Engineer: The target is riboflavin kinase from Cyanophyceae: MNTDPSSKFFSTTATTSVTGKVVPGYQVASGLGKNSPYPAGTIALQTPHFAALGVDLSPFYPGTLNVSIAPYRFALLPPVTLHQVKWSPGHDAESFSFVPIRFIWQQQTAVGLIYYPCPETKIDHFQDPSVIELLLPKIRDITYGDRVTLIASASELIIKS

The starting minibinder is: MSEEEELLEAFKELARKLAEKFGVSEEEVEDMLLDQMIRMGSHSGAAALRFLLALYEAAEDPEAYFKKKLKRYRRRRRRR

Analyst: All structures and binding effects here are computed, not measured.

Engineer: What does E57→L do to the binder?

Analyst: E57, in helix 3, touches target S6 and V111, near the like-charged D4. The mutation is predicted to diminish binding and is dropped. Leucine keeps both contacts and adds target P5, but binder E3 loses its hydrogen bond to target T13. The local contacts don't explain the decline.

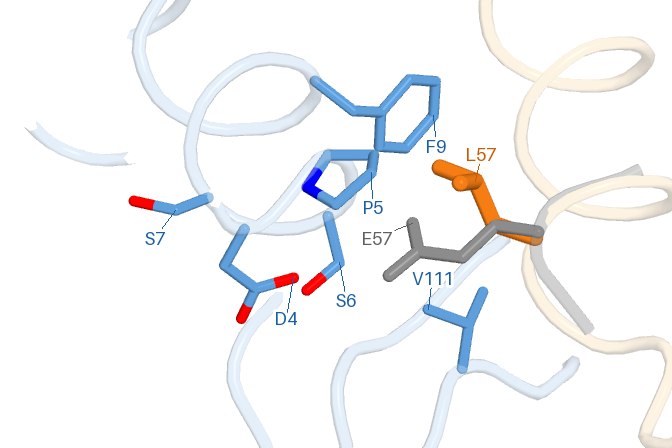
E57→L near target D4, S6 and V111, with the old side chain gray, the new one orange and target residues blue. Here and below, any dashes link polar atoms that lie close in one sampled model; only those that persist from model to model count as bonds in the text.

Engineer: And K69→Q, in helix 4?

Analyst: K69 forms a salt bridge with target D56. Computed binding goes up, making this the current lead. Glutamine hydrogen-bonds to D56, and binder K68 gains a hydrogen bond to target S58. A neutral donor may suit this already strongly positive helix.

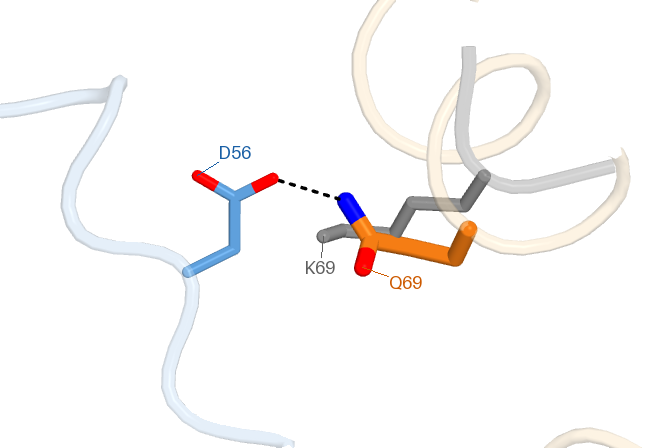
K69→Q beside target D56.

Engineer: What about K17→I, in helix 1?

Analyst: K17 only grazes target P5. The mutation is predicted to be neutral and isn't kept. Isoleucine just brushes target T3, so the position seems peripheral.

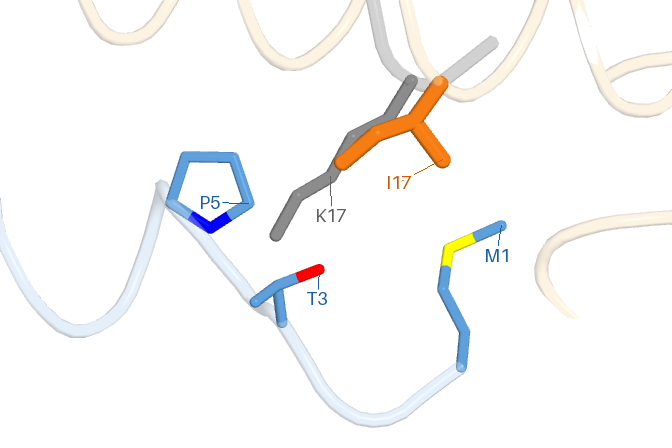
K17→I with target M1, T3 and P5.

Engineer: How does E6→K/A10→L/I38→E/K68→R fare?

Analyst: E6 rests on target T12, A10 and I38 have no stable contact, and K68 bonds to target D56 and S58. The set is predicted to boost binding and becomes the current lead. K6 and R68 preserve those contacts, E38 makes none, and L10 reaches target K8. Added packing or arginine's broader reach could help, but no mutation is isolated.

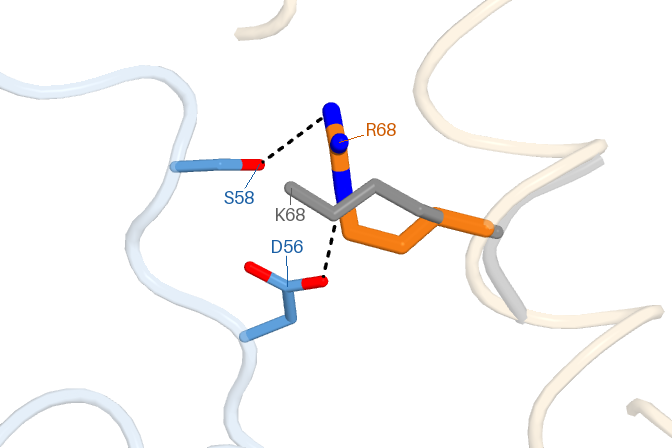
K68→R with target D56 and S58.

Engineer: Next, E13→Q/R39→G/S42→D/F51→I?

Analyst: E13 skims target K8, while R39 and S42 hydrogen-bond to the target backbone at A52 and P79. F51, in helix 3, sits among target V55, V80, F98, P100 and L113. Computed binding is about level, so the current lead stays. Both hydrogen bonds go and I51 misses L113, but new packing by binder M40 and H43 may compensate.

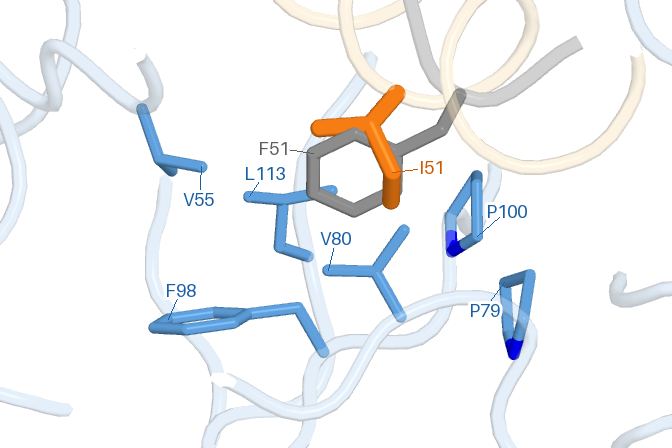
F51→I among target V55, V80, F98, P100 and L113.

Engineer: What happens with L7→V/A47→T/L55→F/R68→L?

Analyst: L7, A47 and L55 touch target T12, P79 and F60 respectively, and R68 holds target D56 and S58. This is predicted to be strongly deleterious. The binder shifts, F55 spreads onto target V55 and D56, and L68 loses both polar bonds. Extra bulk and the missing charge are plausible causes.

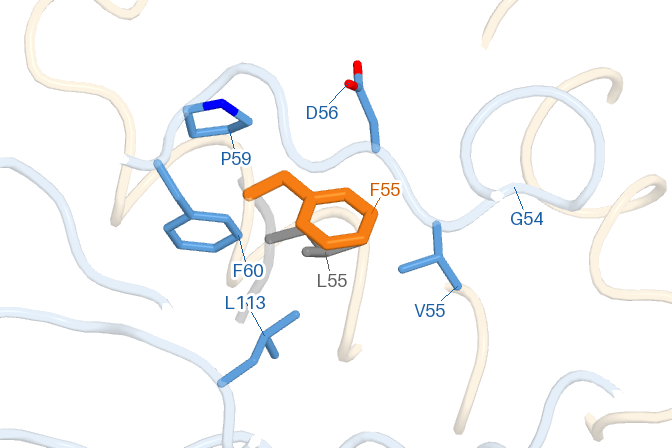
L55→F near target V55, D56 and F60.

Engineer: And E13→Y/M40→Y/S42→M/R68→N?

Analyst: M40, in helix 2, lies against target G54 and V80. E13 grazes target K8, S42 bonds to P79, and R68 to D56 and S58. Computed binding falls sharply. Both tyrosines add packing, but M42 and N68 have no lasting contacts, and binder Q36 leaves target G54. The packing apparently can't replace the lost polar bonds.

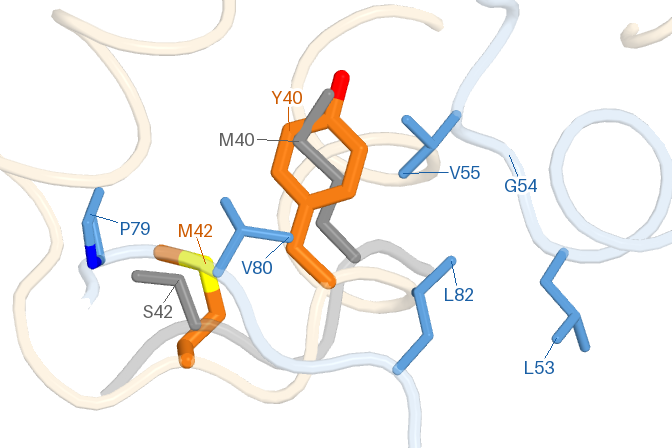
M40→Y/S42→M with target G54, V55, P79 and V80.

Engineer: What about E60→G?

Analyst: E60 sits in a loop with no persistent target contact. Predicted binding is essentially unchanged, and the current lead stands. Glycine makes no contact either, which probably explains it.

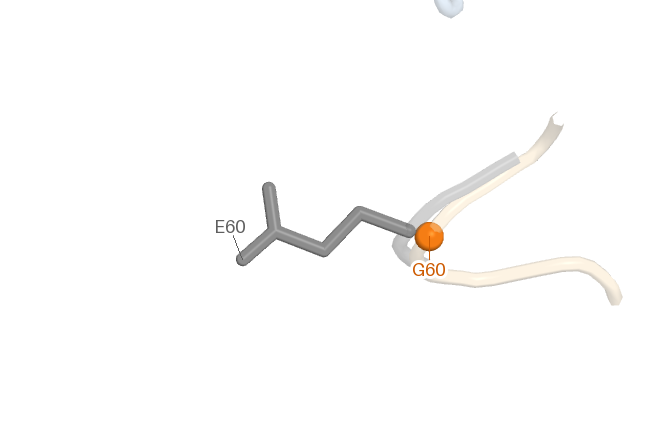
E60→G, with no target residue close enough to show.

Engineer: How about Q36→Y/R39→L/A59→L/Q69→Y?

Analyst: Q36 and R39 hydrogen-bond to the target backbone at G54 and A52. A59 brushes target P59, and Q69 bonds to target D56. The mutant is predicted to diminish binding greatly. It has no reliable placement, so new contacts are unknown, but replacing three hydrogen-bonding residues together may be too much.

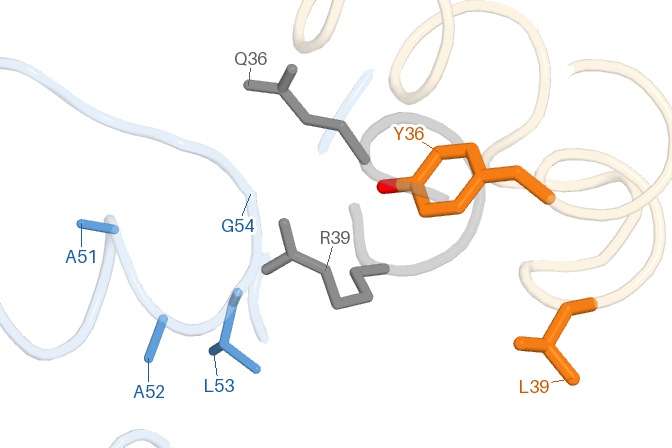
Q36→Y/R39→L laid onto the earlier design's pose, beside target A52, L53 and G54.

Engineer: And M40→F/R50→L/E57→H/A59→V?

Analyst: M40 touches target G54 and V80, R50 touches F9, and A59 skims P59. In the current lead, E57 hydrogen-bonds to target S7 and the K8 backbone and pairs with target R102. Computed binding goes far down. The complex is too uncertain to read, though disrupting E57's polar network is one possible cause.

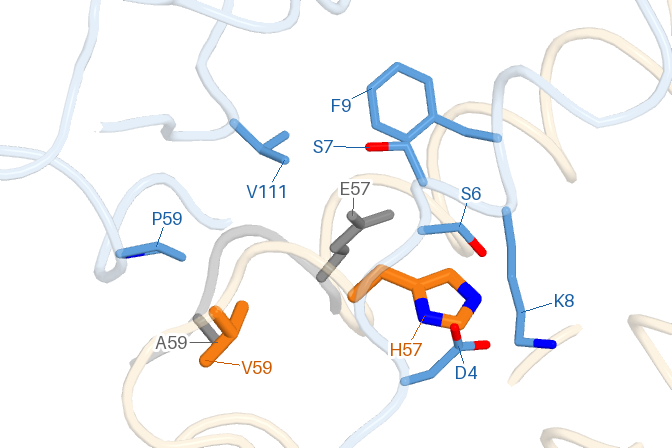
E57→H/A59→V laid onto the earlier design's pose, near target S7, K8, F9, P59 and V111.

Engineer: What does Y65→R do alone?

Analyst: Y65, in helix 4, lies against target D56 and P59 and hydrogen-bonds to the D56 backbone. The swap is predicted to be highly deleterious. Arginine forms a salt bridge with D56, but the tyrosine's contacts vanish and binder R72 loses its own bridge. Another positive charge seems a poor substitute for the ring and hydroxyl.

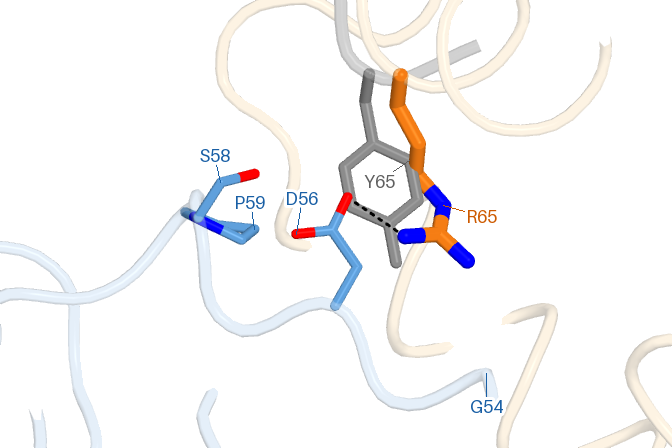
Y65→R with target D56, S58 and P59.

Engineer: Next, A15→I/R39→A/F51→L/L70→R?

Analyst: A15 and L70 have no regular target partner. R39 contacts target A52 and L53, and F51 fills the hydrophobic pocket around target F98. Predicted binding drops steeply. No dependable pose emerges, so contacts can't identify the responsible mutation.

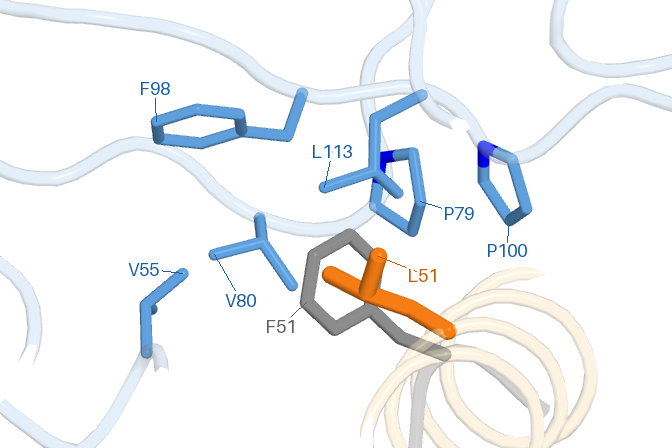
F51→L with target V55, V80, F98, P100 and L113.

Engineer: And Q69→F?

Analyst: Q69 hydrogen-bonds to target D56. Computed binding goes down. Phenylalanine lies against target G54 and D56 but cannot donate that bond, and binder R72 loses its salt bridge. The carboxylate probably prefers a polar neighbor.

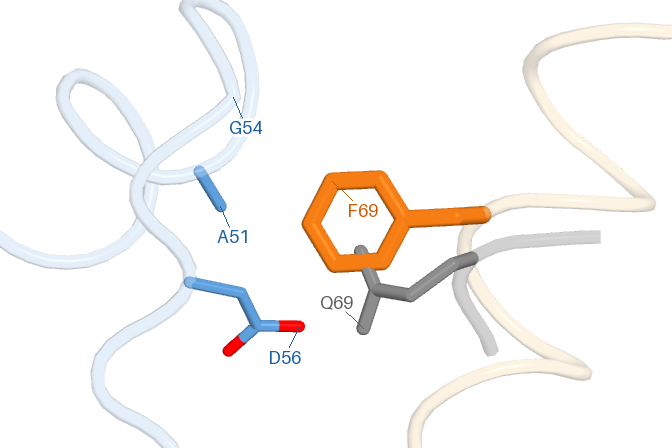
Q69→F near target A51, G54 and D56.

Engineer: What of S42→I/A47→I/Y65→H/Q69→Y?

Analyst: S42 and A47 meet target P79, while Y65 and Q69 bond to target D56. A large loss of binding is predicted. The binder can't be placed with confidence, but the single mutants make positions 65 and 69 reasonable suspects.

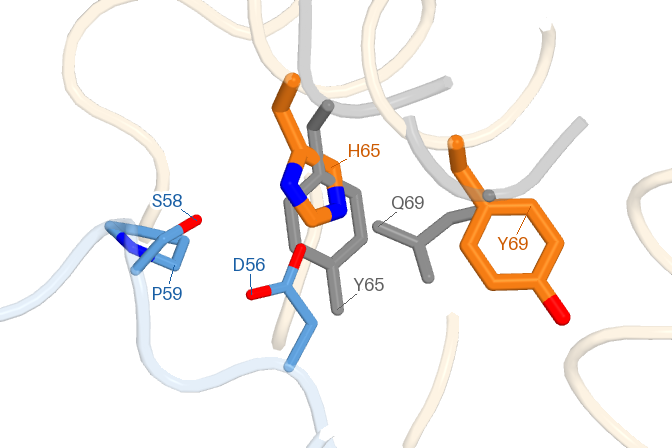
Y65→H/Q69→Y beside target D56, S58 and P59.

Engineer: How does E13→A/L55→Y/Y65→V do?

Analyst: E13 brushes target K8, L55 touches F60, and Y65 holds D56 and P59. This is predicted to diminish binding severely. Y55 takes over the hydrogen bond to the target D56 backbone but leaves F60, V65 hardly reaches the target, and A13 has no contact. Restoring that bond seemingly doesn't make up for the packing.

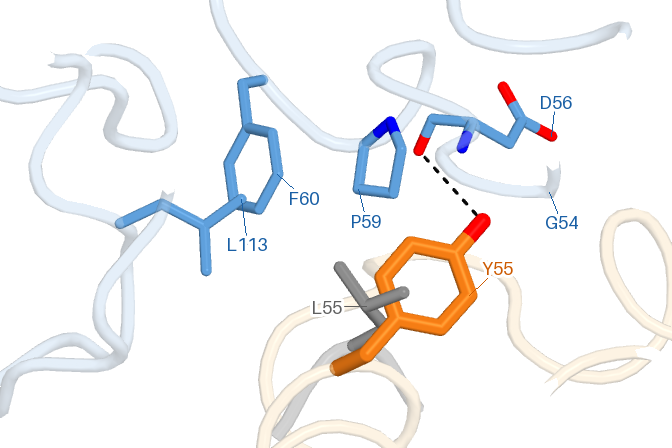
L55→Y near target D56, P59 and F60.

Engineer: And S42→A/F51→L/L70→R?

Analyst: S42 bonds to the target P79 backbone, F51 occupies the pocket, and L70 has no stable contact. The set is predicted to be beneficial and becomes the current lead. A42 gives up its bond, L51 keeps the same pocket partners, and R70 stays free. Binder E3 gains a hydrogen bond to target T13, and L7 reaches target F9, so helix 1 may sit better. No single mutation can take credit. Since F51→L/L70→R also appeared with A15→I/R39→A, that earlier decline may trace to the latter pair.

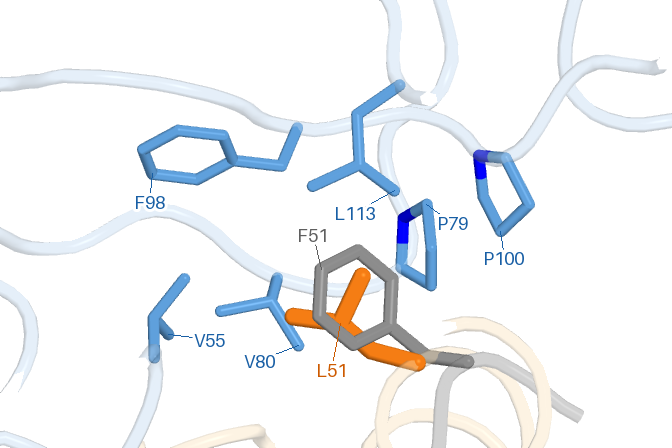
F51→L among target V55, V80, F98, P100 and L113.

Engineer: Which design is best overall?

Analyst: The current lead, carrying E6→K/A10→L/I38→E/S42→A/F51→L/K68→R/K69→Q/L70→R. Its predicted binding is far better than the start's, with a confidently modelled interface. Its sequence is: MSEEEKLLELFKELARKLAEKFGVSEEEVEDMLLDQMERMGAHSGAAALRLLLALYEAAEDPEAYFKRQRKRYRRRRRRR

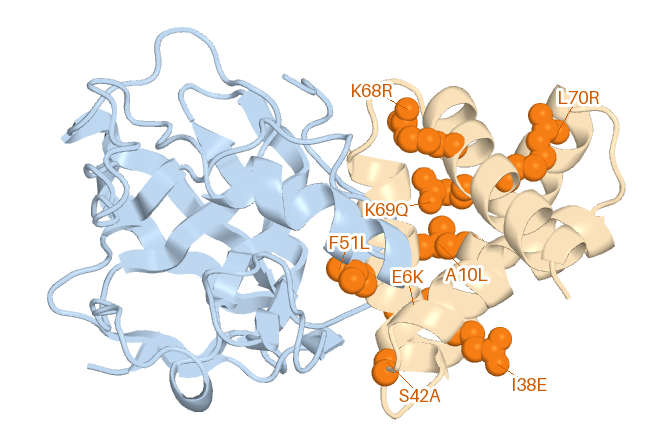
The final complex, with the target pale blue, the binder pale orange and side chains that differ from the start as orange spheres.

Engineer: So what does this target want from a binder?

Analyst: The predictions favor a hydrophobic face on helix 3. Binder position 51 fills the pocket of target V55, V80, F98, P100 and L113. The best design has leucine there, though phenylalanine and isoleucine also fit. Binder L55 covers target F60, and both mutants with an aromatic at 55 fare much worse, albeit alongside other mutations.

Around target D56, they favor binder Y65 for its ring and backbone hydrogen bond, neutral polar Q69, and positive charges at 68 and 72. The best design also retains polar E57 near target S7, and Q36, R39 and M40 along target residues 51 to 54.

The single mutants argue against leucine at 57, arginine at 65 and phenylalanine at 69. The combinations suggest, less firmly, avoiding loss of the charge at 68. Binder positions 17 and 60 appear to matter little.